User: The target is a bacterial protein containing a DUF4180 domain. Where does the starting minibinder sit on it?

Target sequence: MPIEELHGVRVDLLDVDGPTIATDDDTSDLIGGAWSSRAALIAIPVERLDERFFDLSSGFAGEVLGKLGKYRLRIAIIGDVSEHIAANDAFDAFVWETNRGDAAWFVPDAEALAAKLADRARR

Starting binder: SRRERKAALREVIALFRRYEARAARAGSYAELLRLKAEYRREAVAILERVPGGPTGNELALVDWLYDRKVLLPWQ

Predicted complex (target, then binder):
């Protein structure tokens, strides 16, 4: 997917049809790609995430989001997480509280991401 | 029950937000770590009220909220 500029933010919109993001090396590759494109935010399709992302006790979500945050990258998880939310109340709370901040968001699609960025640009 | 667990998780979020506000006024990283220990004890106590006690996912959520929203920005 090409780099998009949405409301002054350069966004790396990852393709849905890429390899599963499952390891620390995969996270490092995302950072390298974002650096090469001068992106400030990486938009990751839900389909690209290993299932461990949705099991908070695995530590994987913390590792991915923590590492990207250390490199000052904002993150959007794009897609439908409603089944994960329904199945796991802790993940539901995680999504709800994460969305109230500015570092990472769960959004249903790229249009919703653009709306979030537009809202934050006016603050 | 699931209702009880959801209510406990909402209490944990409210607790976290009170500690987040206190942490914003901290003057040192050591103070932030002491606040985390207090917060974590109280969060676990809330979850212990639910039959079965805290799950692994809930303990991970408790730590993640503080680590990401308080500790990471300090660094």
């Amino acid at each position: 997917m090409p780099i998009e500029e949405l409301h002054g933010v350069r966004v790396d919109l990852l393709d849905v049809d890429g390899p599963t993001i499952a390891t620390d090396d995969d996270t490092s590759d995302l950072i390298g790609g974002a650096w090469s494109s001068r992106a400030a935010l990486i938009a990751i399709p839900v389909e690209r995430l290993d299932e461990r992302f949705f099991d908070l006790s695995s530590g994987f979500a913390g590792e991915v989001l923590g590492k990207l945050g250390k490199y000052r990258l904002r993150i959007a998880i794009i897609g439908d997480v409603s089944e994960h939310i329904a199945a796991n109340d802790a993940f539901d709370a995680f999504v709800w509280e994460t969305n109230r901040g500015d570092a990472a968001w769960f959004v249903p699609d790229a249009e919703a991401l653009a709306a979030k960025l537009a809202d934050r640009a006016r603050r | 029950s699931r209702r009880e667990r959801k209510a406990a998780l909402r209490e944990v979020i409210a607790l976290f937000r009170r500690y987040e506000a206190r942490a914003a006024r901290a003057g040192s990283y050591a103070e932030l770590l002491r606040l985390k220990a207090e917060y974590r004890r109280e969060a676990v106590a809330i979850l212990e009220r639910v039959p079965g006690g805290p799950t692994g996912n809930e303990l991970a959520l408790v730590d993640w909220l503080y680590d990401r929203k308080v500790l990471l920005p300090w660094q």

Model: The site is mostly helical. The binder's first helix runs past the target's acidic Asp89 and Glu97. Its third helix reaches from target Asp55 and Ser57 across a nonpolar patch that includes target Leu56, Leu65, Ala93 and Phe94. All structures and binding outcomes here are computed, not measured.

User: Binder Asn57, in the third helix, hydrogen-bonds to target Asp55 and the backbone of target Leu56 and Ser57. What does N57E do?

Model: It comes out behind in the prediction. Glutamate trades those hydrogen bonds for one to target Asn88 and puts a negative charge beside target Asp55. Repulsion and the lost bonds probably both contribute.

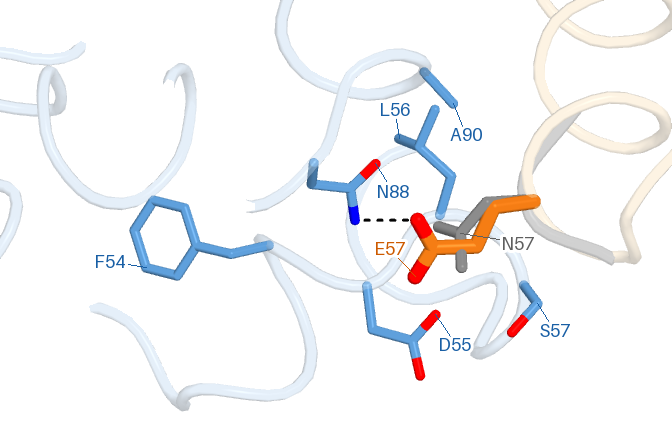
N57E near target Asp55, Ser57 and Asn88, with the old side chain gray, the new one orange and target residues blue. In every panel, a dashed line is a polar contact in that particular model; the text follows the consensus of the predictions, so the two can differ.

User: What about N57Y, replacing the same hydrogen-bonding asparagine?

Model: This mutant is far less likely to bind, by the model. It has no reliable placement on the target, so its contacts cannot be read. The ring may be too bulky for this spot against the target's backbone.

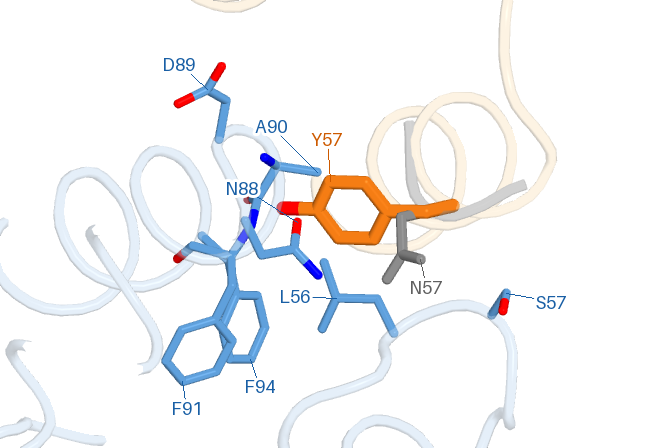
N57Y laid onto the earlier design's pose, near target Leu56, Ser57 and Asn88.

User: One turn along, binder Leu61 rests on target Ala93 and Phe94. How does L61F fare?

Model: It is predicted to be helpful, and this mutant becomes the working design. Phenylalanine keeps both contacts and also reaches target Leu56, suggesting that it fills the nonpolar patch more fully. Elsewhere, binder Leu9 gains contact with target Ala93, while binder Arg68 loses its hydrogen bond to the backbone of target Leu65.

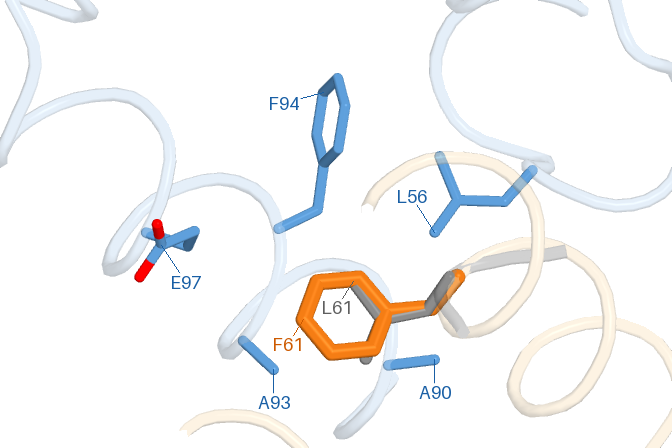
L61F beside target Leu56, Ala93 and Phe94.

User: Binder Leu72, late in the third helix, lies against target Gly66 and Lys70. What happens with L72N?

Model: The edit is predicted to be harmless but no gain, so leucine stays. Asparagine makes no lasting target contact, while binder Trp74 now meets target Gly69. Either the leucine contributes little or that new contact compensates.

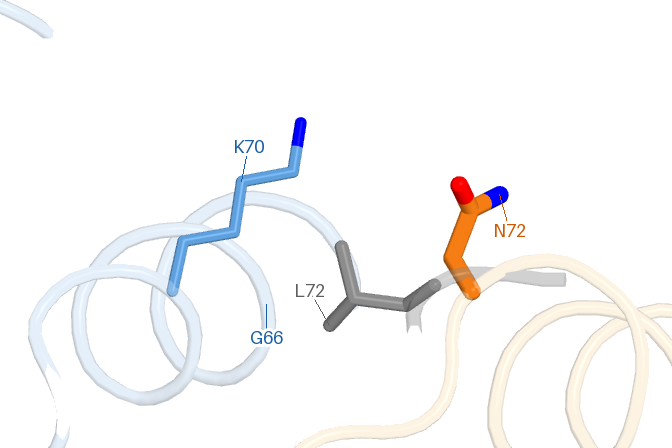
L72N beside target Gly66 and Lys70.

User: Binder Glu58, in the same helix, only grazes target Ala90. What about E58W?

Model: It comes out far behind the working design in the prediction. Tryptophan sits against target Ala90, and binder Asn57 loses a hydrogen bond to target Asn88. The large ring may disturb its neighbor's fit, despite adding contact of its own.

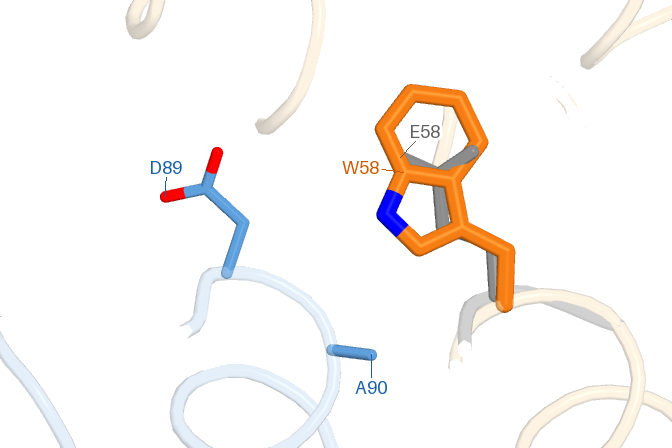
E58W near target Asp89 and Ala90.

User: In the first helix, binder Arg2 forms a salt bridge with target Asp89 and bonds to the backbone of target Ala86. Binder Asn57 bonds to target Asp55, Leu56, Ser57 and Asn88. What does R2S+N57Q do?

Model: This mutant is more likely to bind, by the model, and both edits enter the working design. Ser2 hydrogen-bonds to target Asp89, which also gains a salt bridge from binder Lys6. Gln57 lies against target Asp55 and keeps the backbone bond to target Leu56. Both neutral, polar groups plausibly suit these acidic surroundings, but neither edit can be credited alone.

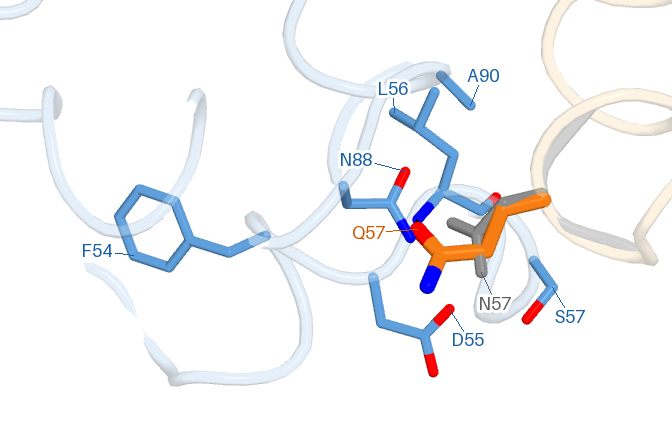
N57Q among target Asp55, Leu56, Ser57 and Asn88.

User: Binder Ala60, in the third helix, touches target Leu56. How does A60L turn out?

Model: It is predicted to be very harmful, and no dependable bound arrangement emerges. Alanine's methyl group probably allows a close approach that leucine obstructs.

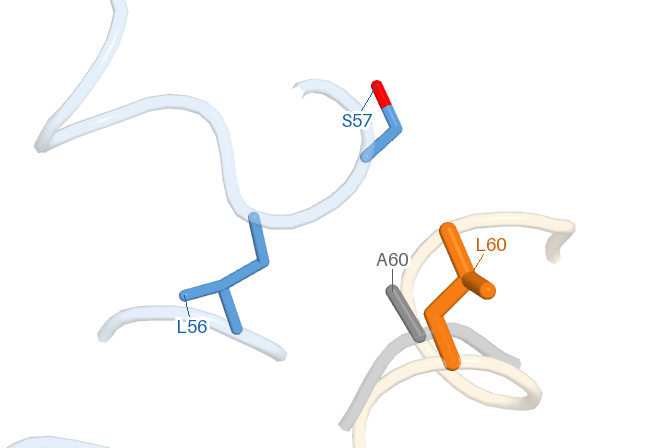
A60L beside target Leu56 and Ser57.

User: Along that helix, binder Gly56 brushes target Ser57, and binder Arg68 only skims target Leu65, Ala103 and Ala104. What about G56P+R68F?

Model: The pair comes out ahead in the prediction and is carried forward. Phe68 settles against target Leu65, Gly66 and Ala103, while Pro56 still hardly meets target Ser57. Binder Phe61 loses contact with target Leu56. A ring likely suits this nonpolar surface better than a charged group, and proline may steady the start of the helix, though their effects are not separated here.

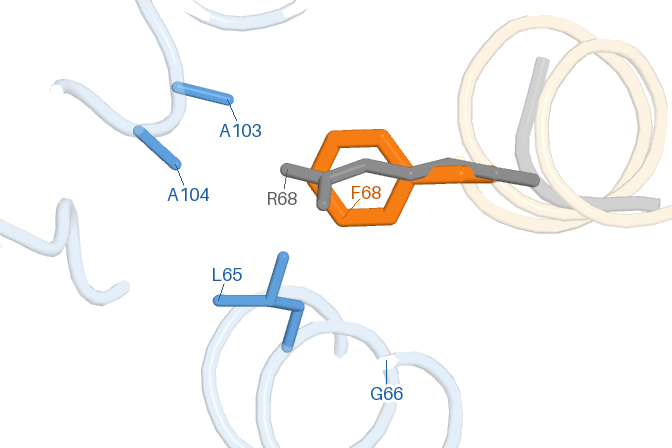
R68F near target Leu65, Gly66 and Ala103.

User: Binder Arg17, in the first helix, forms a salt bridge with target Glu97 but lies near the positive target Arg100. Binder Leu72 touches target Gly66, Gly69 and Lys70. What does R17N+L72W do?

Model: The mutant is less likely to bind, by the model. Asn17 has no stable partner on the target, and Trp72 keeps only target Gly66. Losing the salt bridge may outweigh any relief from repulsion, although the tryptophan could also be responsible.

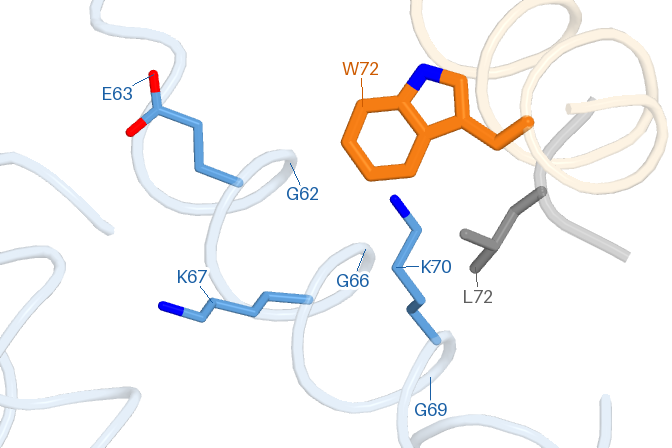
L72W near target Gly66, Gly69 and Lys70.

User: Binder Phe68 covers target Leu65, Gly66 and Ala103. What follows from F68L?

Model: It comes out far behind in the prediction. Leucine makes only glancing contact with target Gly62, Leu65 and Gly66. Being nonpolar seems insufficient here without the breadth and reach of a ring.

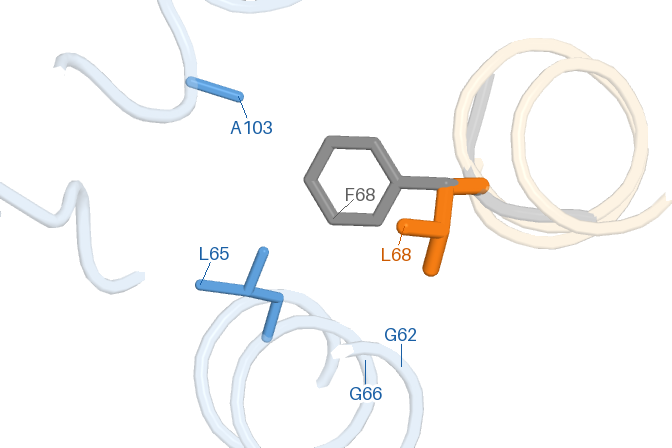
F68L among target Gly62, Leu65, Gly66 and Ala103.

User: Binder Leu9, in the first helix, rests against target Asp89 and Ala93. How about L9H?

Model: That edit is predicted to be very harmful. Histidine keeps both contacts, adds target Ala90 and hydrogen-bonds to the backbone of target Asp89, so its own contacts do not explain the result. One possibility is the cost of taking a polar ring out of water.

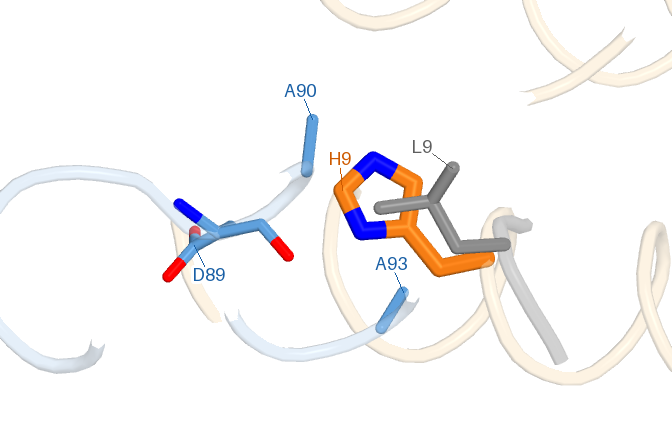
L9H beside target Asp89, Ala90 and Ala93.

User: What about R17M+F68V, where binder Arg17 pairs with target Glu97 and binder Phe68 sits on target Leu65, Gly66 and Ala103?

Model: By the model, this mutant is much less likely to bind. Met17 holds no consistent target contact, and Val68 scarcely reaches target Ala103. The earlier leucine mutant suggests that losing the ring could be enough, but the missing salt bridge may add to the cost.

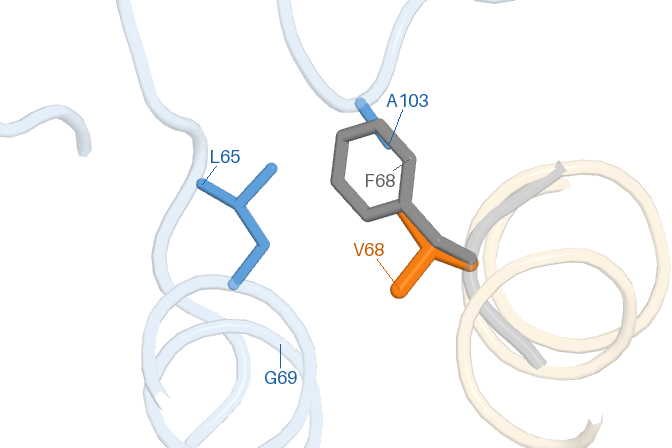
F68V near target Leu65, Gly69 and Ala103, with the old binder laid onto the new pose.

User: Returning to binder Leu9, against target Asp89 and Ala93, what does L9D do?

Model: In the prediction, it falls far behind. Aspartate only brushes target Asp89, Ala90 and Ala93. It gives up nonpolar packing and brings one acid near another. Together with the histidine mutant, this suggests that the position prefers a hydrophobic side chain.

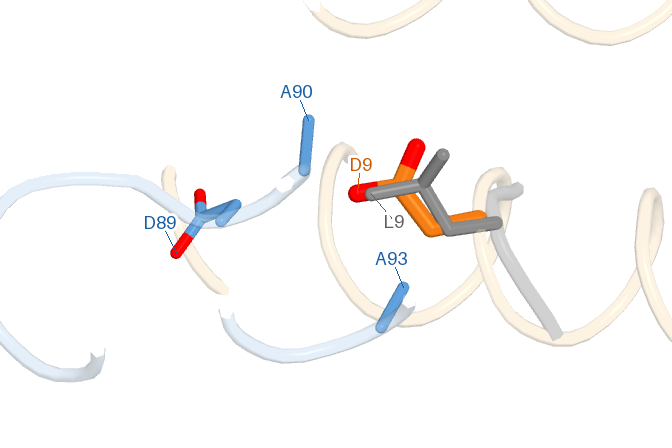
L9D beside target Asp89, Ala90 and Ala93.

User: L9I+W64Y changes that same leucine along with binder Trp64, which contacts target Phe94 and Thr98 from the third helix. How does it fare?

Model: The combination is predicted to be harmful. Ile9 keeps target Asp89 but loses target Ala93. Tyr64 touches target Leu56, Gly62 and Phe94 and hydrogen-bonds to the target backbone at Leu56, Gly59 and Gly62. Those bonds may not repay the altered packing, but either edit could carry the cost.

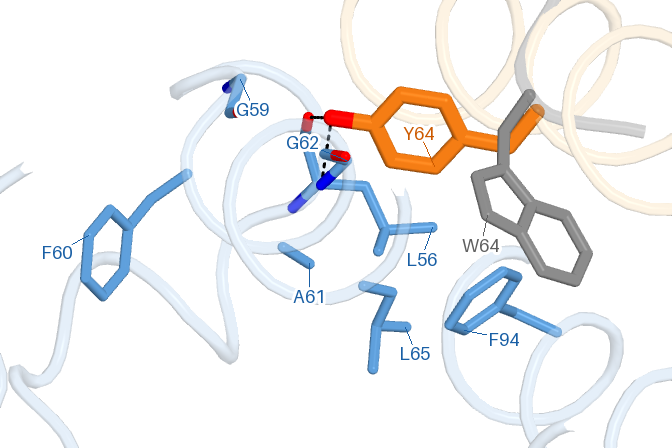
W64Y among target Leu56, Gly59, Gly62 and Phe94.

User: Binder Gln57 contacts target Asp55, Leu56 and Asn88, and binder Phe68 still covers target Leu65, Gly66 and Ala103. What about Q57N+F68L?

Model: It is less likely to bind than the working design, by the model. Asn57 recovers its hydrogen-bond network, while Leu68 meets target Leu65 and Phe94. The setback is smaller than with F68L alone, so the lost ring is the likely cause, and asparagine may even soften it.

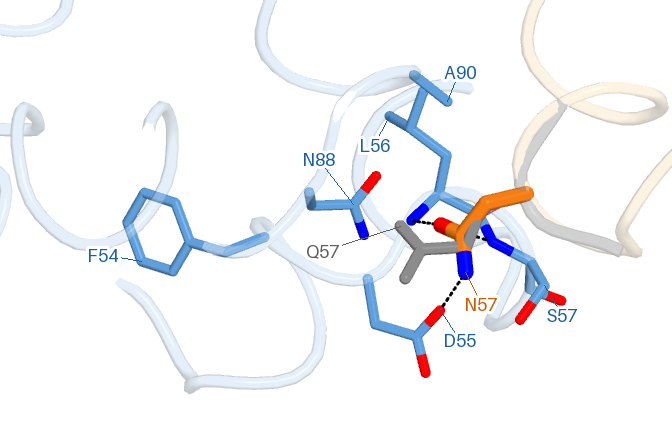
Q57N among target Asp55, Leu56, Ser57 and Asn88.

User: Binder Lys6, in the first helix, has a salt bridge to target Asp89. What if it changes along with that same phenylalanine, in K6M+F68Y?

Model: The mutant comes out about level in the prediction and is not kept. Met6 lies against target Asp89 and Asp92, without the salt bridge, and Tyr68 retains target Leu65 and Gly66. Tyrosine probably preserves much of the aromatic packing.

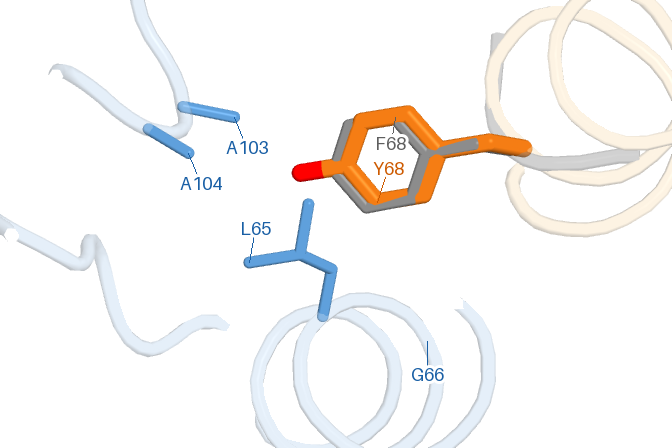
F68Y near target Leu65, Gly66 and Ala103.

User: In the working design, binder Glu58 now rests against target Ala90. What does E58D do?

Model: It is predicted to be helpful and joins the working design. Aspartate keeps the charge but is shorter, and hardly reaches target Ala90. No new contact explains the gain, though a preference for less bulk would also fit the tryptophan mutant.

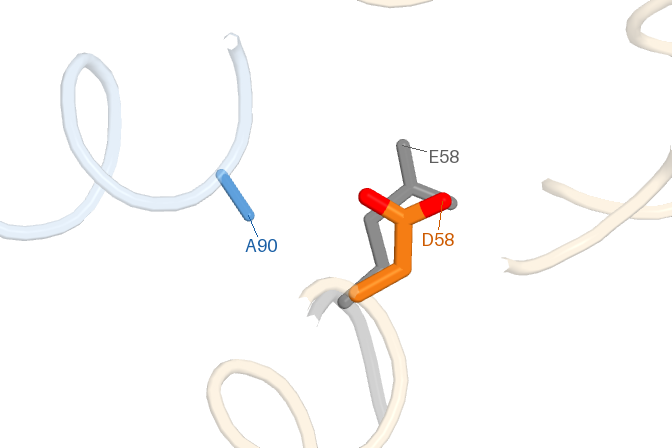
E58D beside target Ala90.

User: Binder Leu72 touches target Gly66 and Lys70. How does L72F compare?

Model: It is predicted to be harmless, with no advantage, so leucine remains. Phenylalanine contacts only target Gly66. Since asparagine is also tolerated, this position seems to matter little.

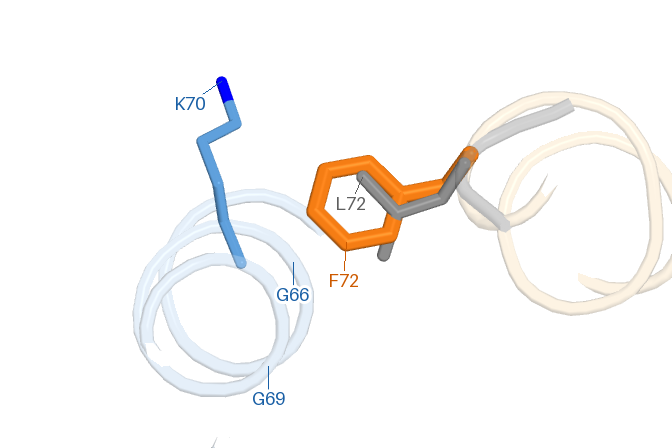
L72F near target Gly66, Gly69 and Lys70.

User: Which design is best overall?

Model: The working design carrying R2S+G56P+N57Q+E58D+L61F+R68F comes out far ahead of the start in the prediction, with a confidently modelled interface.

Its sequence is: SSRERKAALREVIALFRRYEARAARAGSYAELLRLKAEYRREAVAILERVPGGPTPQDLAFVDWLYDFKVLLPWQ

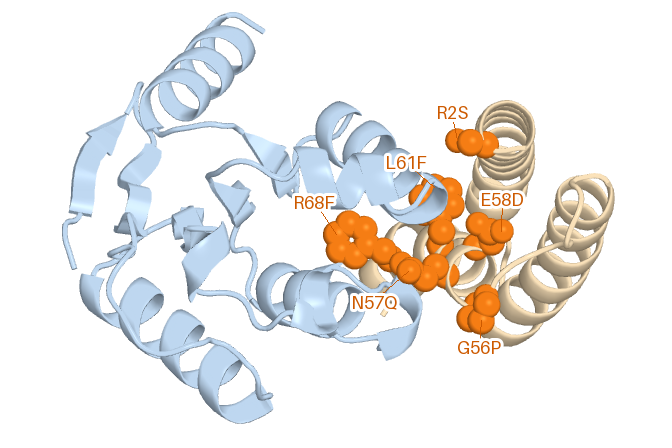
The final complex, with the target pale blue, the binder pale orange and side chains that differ from the start as orange spheres.

User: What does this target want from a binder?

Model: The predictions favor an aromatic face on the third helix: binder Phe61 on target Ala93 and Phe94, and a ring at binder position 68 over target Leu65 and Gly66. On the first helix, they favor binder Leu9 against target Asp89 and Ala93. The best design also keeps binder Trp64 on target Phe94 and salt bridges from binder Arg17 and Lys69 to target Glu97, though no mutant isolates their value.

Near the start of the third helix, the predictions prefer modest side chains: a neutral amide at binder position 57, aspartate at 58 and alanine at 60. Binder position 72 is more forgiving. They disfavor bulk at binder positions 57, 58 and 60, an acid at 57, histidine or aspartate at 9, and a smaller aliphatic side chain in place of the ring at 68.